# Nanobody substitutions against a Micrococcaceae RES domain-containing protein

The surface covered by this nanobody (VHH) comprised a strand near the N-terminus of a RES domain-containing protein from Micrococcaceae, together with nearby loops. No binding measurements lie behind this account: every structure and outcome was computed.

Target sequence: MGPPWASLRVAGVALDVPDQLAPSGERSIDGSAAVLEGAGMRLTVDASPFADTLTRYTDKPGYEHWRETVGSHTADFVLFEEEGIRTVAMNIPGRATAVVHLPAGAERDVALQILRSIRTDQGESND

Starting nanobody sequence: DVQLQASGGGSVQAGGSLRLSCVASQNIFSFDWMGWYRQVPGSQRERVALIGSDGELIAGSVEGRFTISRDNAKNSIYLQMNNLKPEDSAVYYCRAFGGGNYWGQGTQVTVSS

The predicted pose of the binder on its target:
Amino acid sequence: MGPPWASLRVAGVALDVPDQLAPSGERSIDGSAAVLEGAGMRLTVDASPFADTLTRYTDKPGYEHWRETVGSHTADFVLFEEEGIRTVAMNIPGRATAVVHLPAGAERDVALQILRSIRTDQGESND
Amino acid sequence: DVQLQASGGGSVQAGGSLRLSCVASQNIFSFDWMGWYRQVPGSQRERVALIGSDGELIAGSVEGRFTISRDNAKNSIYLQMNNLKPEDSAVYYCRAFGGGNYWGQGTQVTVSS
């Protein structure tokens, strides 16, 4: 069992993140996005209505797309590389997009663990 | 120069609750993030909880037990600590950053088994 991860919560969306990720001091424009950095990665979470749907990357080197059920949601995952950066990202339509940037060729496993932890505050009391 | 004044520490039995307060000498909206760190003697300070305009970041060891909040009118943040355990015993420090990097004086929390 590894150490417990921290919980990042942005605009009703939560993810588990390694303790090495920390806020960079960067402000979001509308308060519905957050950026954490550390351990060679950069995580961006956008729970705004302008969140990237991840449909524009089909021509990028190493492009992969697949779907997974994450909690009660169907999520679109993409992976690609560009200009020395590996992108591992997921979108829950209408809810959020989370993006992990890594050095090209870096292992995807921790990034996927972060992304697969996503959950929403559409919990027990909402109708 | 920003001053942060932490208070609310004390002694409590395991399972008890405490509420920490941190008052800033200026408007807390000017910081990207504020929050709480804790330190046991001989160890590094560890992040407990942060709050900012973008969201919250809560350490896994206290998730579900601790809640961070802020009150802009009082230039304050709070840490509600419920179901306290002996391993929560530490000096708790308030921090503000994003436009500087400021620390308050610590407040001691002691949880007896």
């Amino acid at each position: 069992m590894g150490p417990p991860w921290a919980s990042l919560r942005v605009a009703g969306v939560a993810l588990d993140v390694p303790d090495q990720l920390a806020p960079s001091g960067e402000r979001s424009i509308d308060g519905s996005a957050a950026v954490l950095e550390g351990a060679g990665m950069r995580l961006t979470v956008d729970a705004s209505p302008f969140a990237d749907t991840l449909t524009r990357y089909t021509d990028k080197p190493g492009y992969e797309h697949w779907r997974e059920t994450v909690g009660s949601h169907t999520a679109d995952f993409v992976l690609f590389e560009e200009e020395g950066i590996r992108t591992v990202a997921m979108n829950i339509p209408g809810r959020a997009t989370a993006v992990v940037h890594l050095p090209a060729g870096a292992e995807r496993d921790v990034a996927l663990q972060i992304l697969r932890s996503i959950r929403t505050d559409q919990g027990e009391s909402n109708d | 120069d920003v001053q942060l004044q932490a208070s609310g520490g004390g002694s409590v039995q395991a399972g008890g609750s405490l509420r920490l307060s941190c008052v800033a000498s200026q408007n807390i909206f000017s910081f990207d993030w504020m929050g709480w760190y804790r330190q046991v003697p001989g160890s590094q300070r560890e992040r407990v909880a942060l709050i900012g305009s973008d969201g919250e970041l809560i350490a896994g060891s206290v998730e579900g037990r601790f809640t961070i909040s802020r009150d802009n009118a009082k230039n304050s943040i709070y840490l509600q600590m419920n179901n306290l355990k002996p391993e929560d015993s530490a000096v708790y420090y308030c921090r503000a950053f994003g436009g500087g990097n400021y620390w308050g004086q610590g407040t001691q929390v002691t949880v007896s088994s």

Residues are numbered sequentially along each chain, without an antibody numbering scheme. In the starting model, the binder's CDR2 and the framework just after it ran alongside the target's strand, making backbone hydrogen bonds to Trp5, Ser7 and Arg9. Several nonpolar binder side chains gathered around the target's Pro23. The binder's Asp32 formed a salt bridge with the target's Arg27, and its Arg47 hydrogen-bonded to the backbone of the target's Asp19 and Leu21.

## Round 1: L57V

L57V, in CDR2, scored far below the starting design. The binder's Leu57 had rested against the target's Ala6, Leu8 and Pro23, whereas the valine variant could not be placed reliably. Valine is also hydrophobic, but it is shorter and branches closer to the backbone, so it probably could not fill the same space.

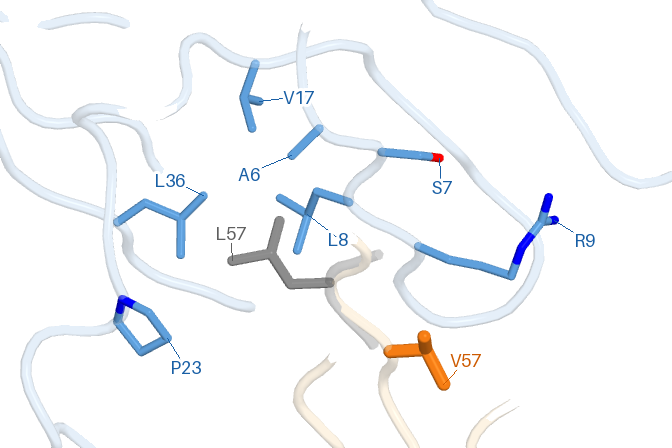
L57V overlaid on the earlier pose near target Ala6, Leu8 and Pro23, with the old side chain gray, the new one orange and target residues blue. Here and below, any dashes link polar atoms that lie close in one sampled model; a bond that most other predictions lack is treated as absent in the text.

## Round 2: E56R

With E56R, also in CDR2, the nanobody underperformed the starting design badly in silico. Its Glu56 had made a backbone-to-backbone hydrogen bond with the target's Arg9, and no dependable binding mode emerged for the variant. Arginine can form the same backbone bond, so the trouble may have been a long, positive side chain beside another arginine.

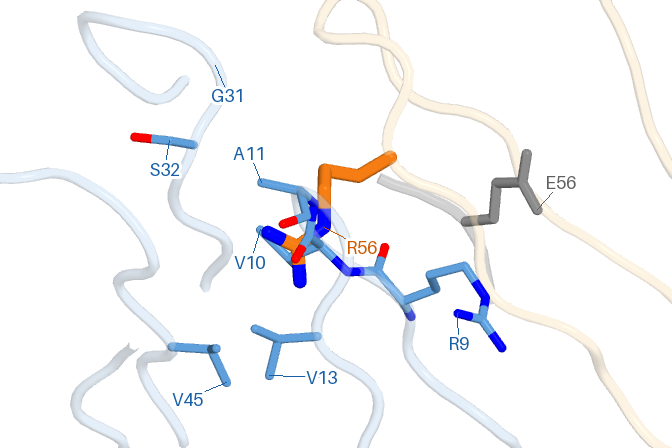
E56R superimposed on the earlier pose, with target Arg9, Val10 and Ala11.

## Round 3: A59N

A59N, at the end of CDR2, scored well below the starting design. The binder's Ala59 had only grazed the target's Ala6, yet asparagine left the pose uncertain. So light a contact explains little, although a larger side chain may have been hard to accommodate here.

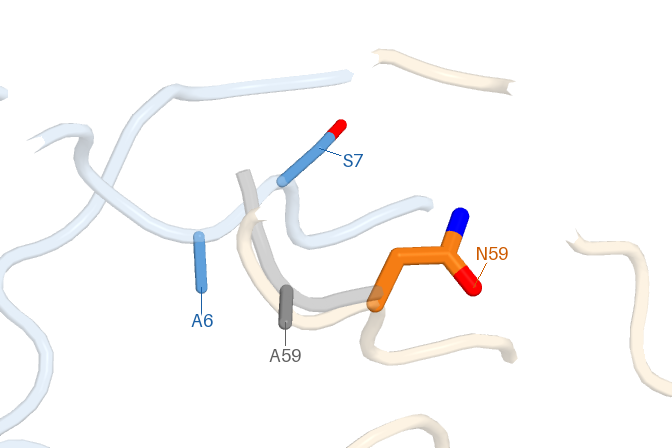
A59N placed on the earlier pose beside target Ala6 and Ser7.

## Round 4: I58S

The CDR2 substitution I58S fell far below the starting design. The binder's Ile58 had paired through its backbone with the target's Ser7; with serine, the complex could not be modelled with confidence. A large nonpolar side chain may help hold this stretch in the shape needed for pairing.

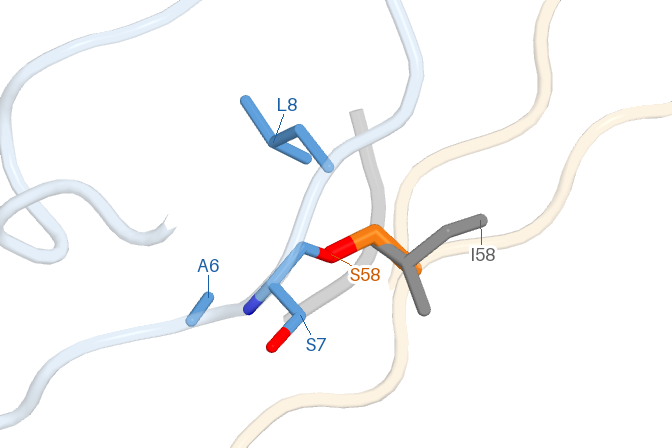
I58S with target Ala6, Ser7 and Leu8.

## Round 5: A59W

A59W underperformed the starting design by a wide margin in silico. Where alanine had brushed the target's Ala6, tryptophan pressed against it and hydrogen-bonded to Asp19. However, the binder's Arg47 lost its bond to the backbone of the target's Leu21. Together with the asparagine result, this suggested that extra bulk at position 59 disturbs the interface even when it adds contacts.

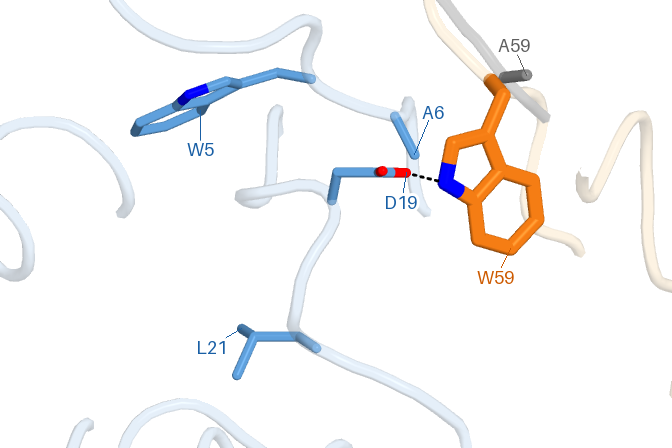
A59W among target Trp5, Ala6, Asp19 and Leu21.

## Round 6: F97W

F97W, in CDR3, scored about level with the starting design and was not kept. Both phenylalanine and tryptophan lay against the target's Pro23. Aromatic faces suit a proline ring, and the larger one found no new partner.

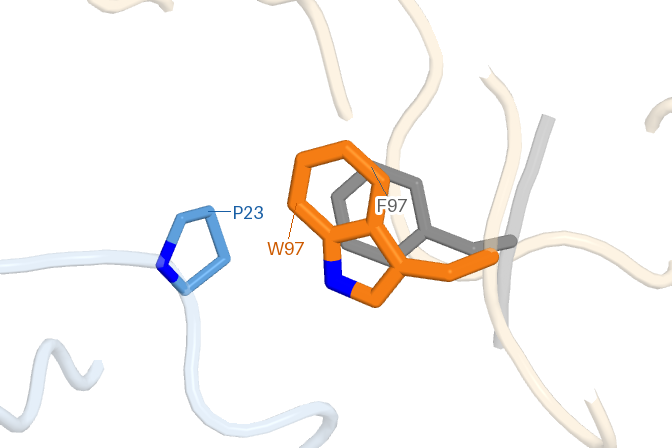
F97W beside target Pro23.

## Round 7: S30Q

The CDR1 substitution S30Q also matched the starting design, which stayed in place. Serine and glutamine each made only glancing contact with the target's Arg27. The longer polar side chain apparently gained nothing at this rim position.

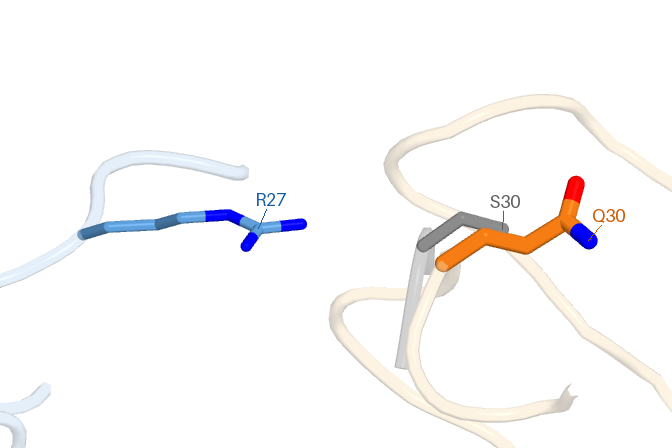
S30Q near target Arg27.

## Round 8: L57E

L57E scored far below the starting design. Leucine's contacts with the target's Ala6, Leu8 and Pro23 gave way to an unreliable pose. A carboxylate is costly to remove from water, and these nonpolar neighbours probably offered no compensation.

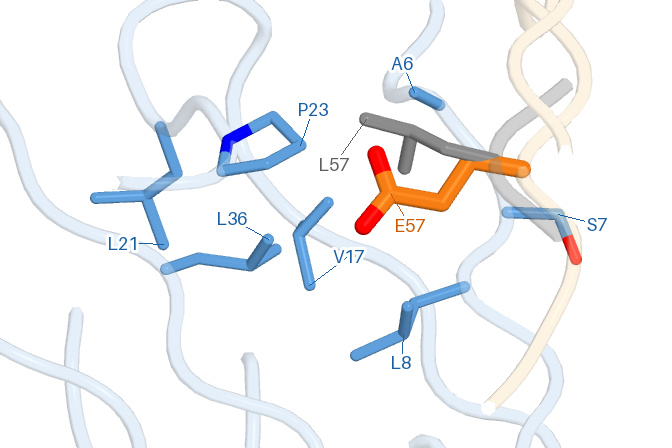
L57E laid over the earlier pose, with target Ala6, Leu8, Pro23 and Leu36.

## Round 9: W33I

In CDR1, W33I heavily underperformed the starting design in silico. The binder's Trp33 had leaned on the target's Pro23, but the isoleucine variant had no well-defined placement. Hydrophobicity alone seemed insufficient, perhaps because isoleucine lacks the broad, flat face of an indole ring.

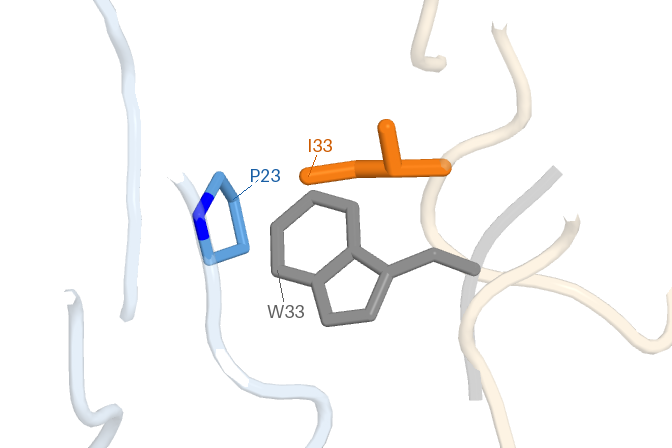
W33I next to target Pro23.

## Round 10: L57D

L57D likewise ended far below the starting design. No trustworthy pose replaced the one in which leucine met the target's Ala6, Leu8 and Pro23. Aspartate branches much as leucine does but carries a charge, suggesting that the site needs nonpolar character as well as shape.

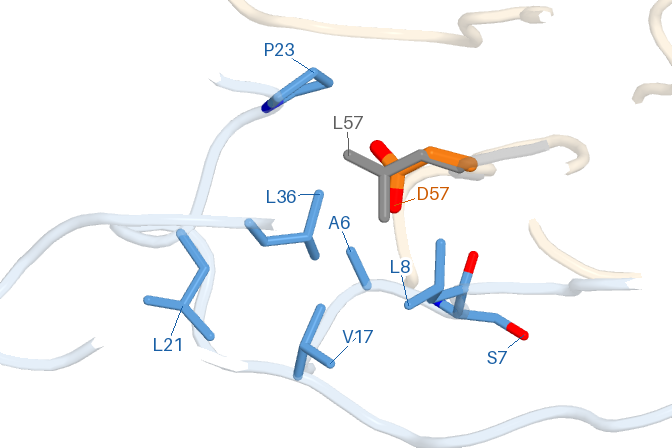
L57D on the earlier pose, surrounded by target Ala6, Leu8, Pro23 and Leu36.

## Round 11: D54G

D54G, in CDR2, outperformed the starting design in silico and became the best design so far. The binder's Asp54 had lightly touched the target's Arg9, Val10, Ser28, Gly31 and Ala33. Glycine kept these slight contacts and added another with Ala34, too small a change to explain the gain. Removing a poorly partnered charge, or freeing the backbone to turn, may have helped. Gly54 was carried forward.

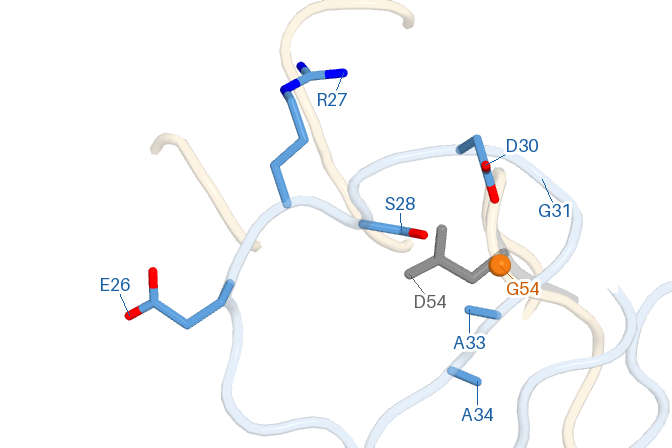
D54G with target Arg27, Ser28, Gly31, Ala33 and Ala34.

## Round 12: L50R

Added to the D54G design, L50R scored far below it. The binder's Leu50, in CDR2, had been part of the nonpolar group around the target's Pro23, and arginine left the binding mode unresolved. A long, charged side chain probably fitted poorly into that group.

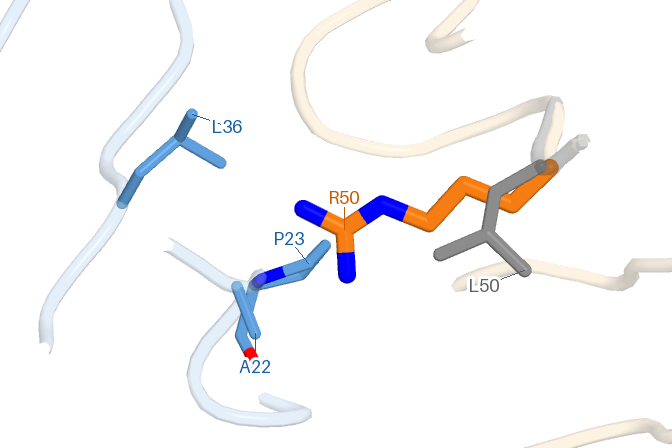
L50R overlaid on the earlier pose near target Ala22, Pro23 and Leu36.

## Round 13: S53T

S53T, in CDR2, scored on a par with the best design so far and was set aside. Serine had skimmed the target's Ser28 and Gly31, and threonine skimmed Arg27 as well. The extra methyl group seemed to have room but no close partner.

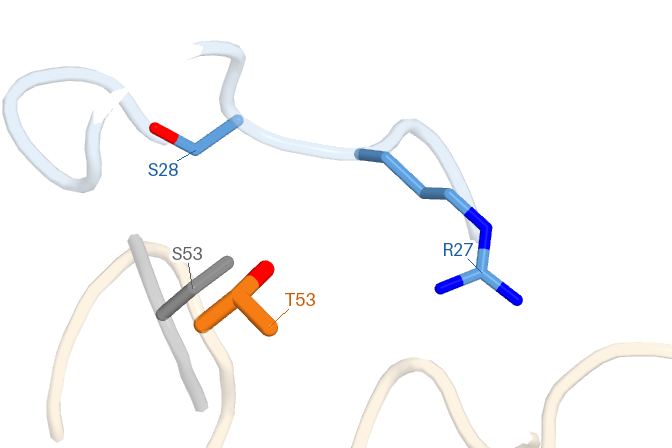
S53T beside target Arg27 and Ser28.

## Round 14: W33Q

The W33Q variant underperformed the best design so far severely in silico. Without the binder's tryptophan against the target's Pro23, the pose was again uncertain. Polar glutamine and nonpolar isoleucine had now both fared poorly, pointing to a need for the large aromatic ring.

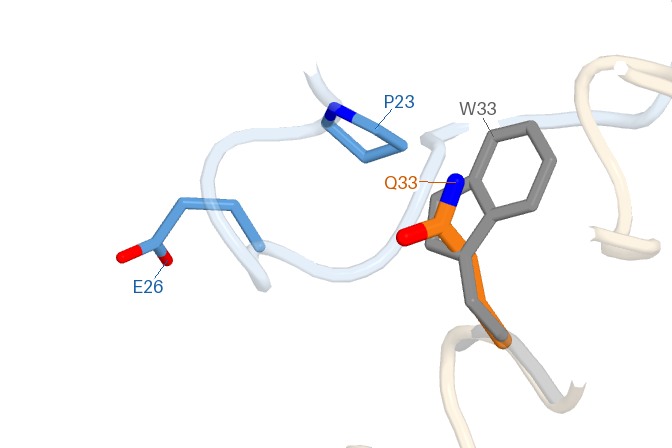
W33Q superimposed on the earlier pose, with target Pro23 and Glu26.

## Round 15: L57H

L57H scored a long way below the best design so far. In that design, the binder's Leu57 sat against the target's Ala6 and Leu8; the histidine variant could not be positioned convincingly. A flat, polar ring presumably matched this surface poorly, reinforcing the inference that both leucine's shape and its hydrophobicity mattered.

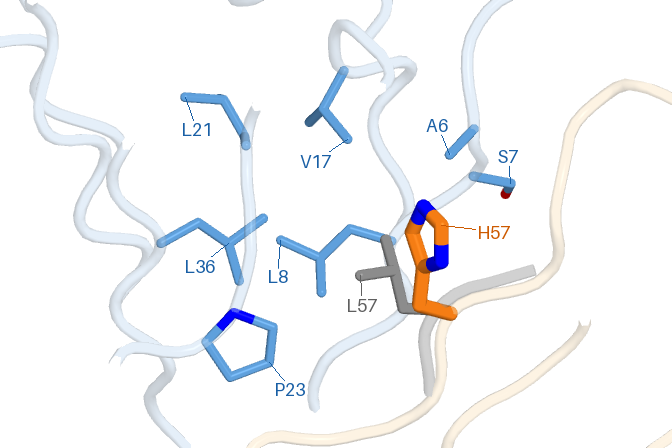
L57H placed on the earlier pose among target Ala6, Leu8, Pro23 and Leu36.

## Round 16: E56T

E56T performed about as well in silico as the best design so far and was not adopted. Threonine preserved the backbone bond to the target's Arg9. Elsewhere, the binder's Leu57 regained contact with the target's Pro23, and its Glu63 no longer sat close to the like-charged Asp16 of the target. Position 56 thus seemed not to need a negative charge, which suggested that arginine's own charge or size had been the problem.

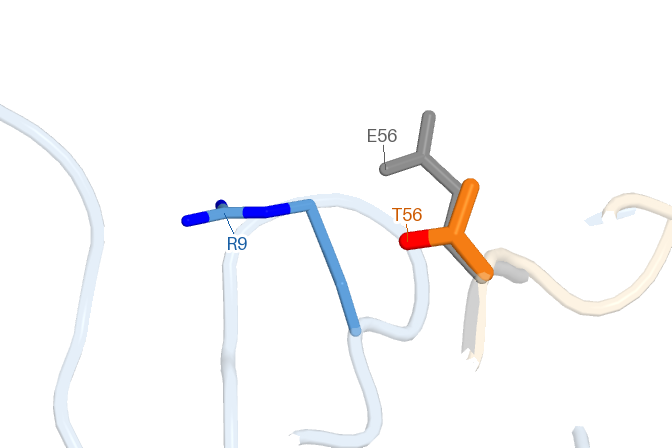
E56T alongside target Arg9.

## Round 17: G55V

G55V, in CDR2, scored above the D54G design and replaced it as the best design so far. Glycine had made only faint contact with the target's Arg9, whereas valine settled against Val10. The binder's Gly54 also gained a backbone-to-backbone hydrogen bond with the target's Ala11, extending the strand pairing. Either the new side-chain contact or a better-ordered backbone could have contributed. D54G/G55V was carried forward.

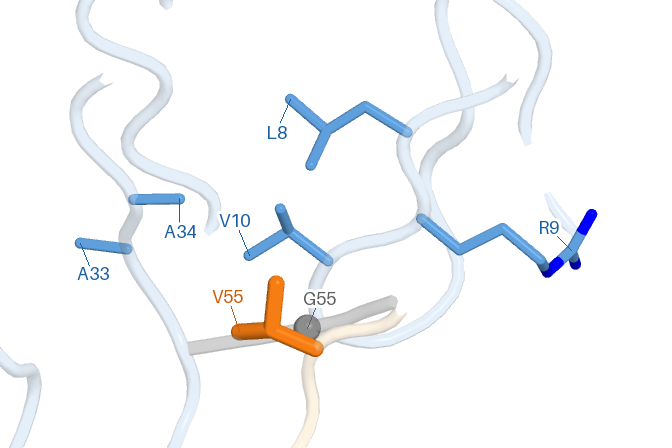
G55V with target Leu8, Arg9, Val10, Ala33 and Ala34.

## Round 18: V55S

V55S scored roughly even with the best design so far, so valine stayed. Serine traded the close contact with the target's Val10 for light ones with Arg9, Val10, Ala33 and Ala34, while the binder's Glu63 came to rest against the target's Ser7. The bond from Gly54 to the target's Ala11 remained. Valine's advantage over glycine therefore probably owed more to backbone conformation than to hydrophobic contact.

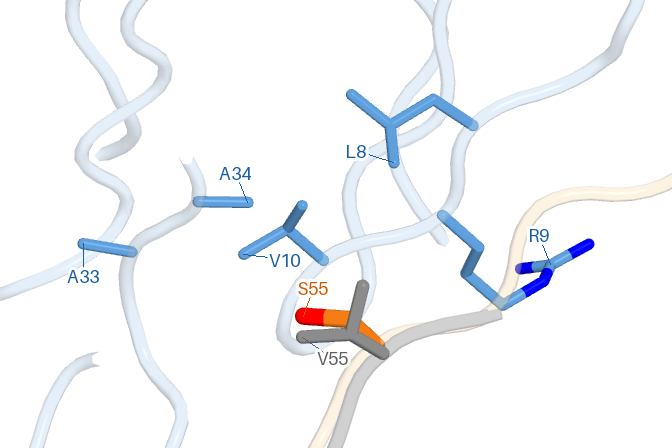
V55S with target Leu8, Arg9, Val10, Ala33 and Ala34.

## Round 19: I58L

I58L scored much the same as the best design so far and was not retained. Leucine kept the backbone bond to the target's Ser7, and the binder's Glu63 gained close contact with that same serine. Since leucine was tolerated here and serine was not, nonpolar bulk appeared to matter more than exact branching.

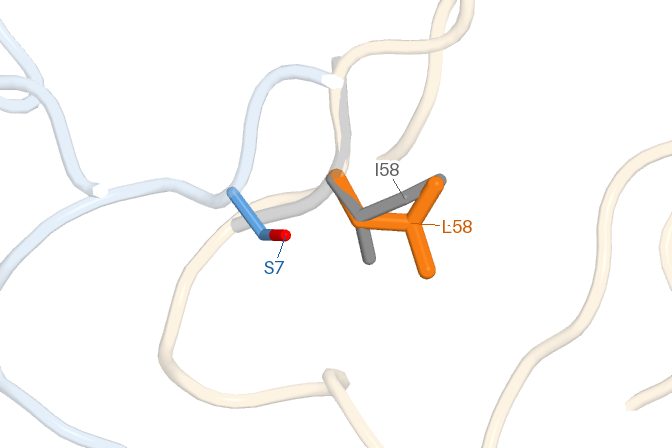
I58L next to target Ser7.

## The resulting design

The best design overall carried D54G/G55V. It scored far above the starting nanobody, and its interface was predicted with confidence.

Final nanobody sequence: DVQLQASGGGSVQAGGSLRLSCVASQNIFSFDWMGWYRQVPGSQRERVALIGSGVELIAGSVEGRFTISRDNAKNSIYLQMNNLKPEDSAVYYCRAFGGGNYWGQGTQVTVSS

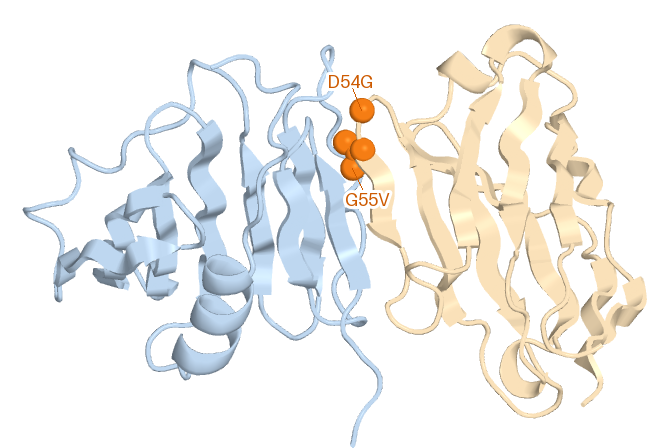
The whole final complex, with the target pale blue, the binder pale orange and the side chains changed from the start as orange spheres.

## What this target wants from a binder

The predictions favor a CDR2 that pairs with the target's strand, with the backbones of binder residues 54, 56 and 58 bonding to Ala11, Arg9 and Ser7 respectively. Glycine was preferred to aspartate at 54, and valine to glycine at 55, where serine did about as well as valine. Position 56 accepted glutamate or threonine, and 58 accepted isoleucine or leucine.

They also favor keeping the binder's Leu57, which lay against the target's Leu8 and Leu36 in the final model and outperformed every replacement tried. Around the target's Pro23, the preferred binder residues were Trp33, Leu50 and an aromatic at 97. The binder's Asp32 salt bridge to Arg27 and its Arg47 bonds to the backbone of Asp19 and Leu21 persisted, although neither position was varied. Modest polar changes at 30 and 53 made little difference.

For predicted binding strength, the changes to avoid are shortened, polar or charged side chains at 57, loss of the ring at 33, arginine at 50 or 56, serine at 58, and enlargement of Ala59.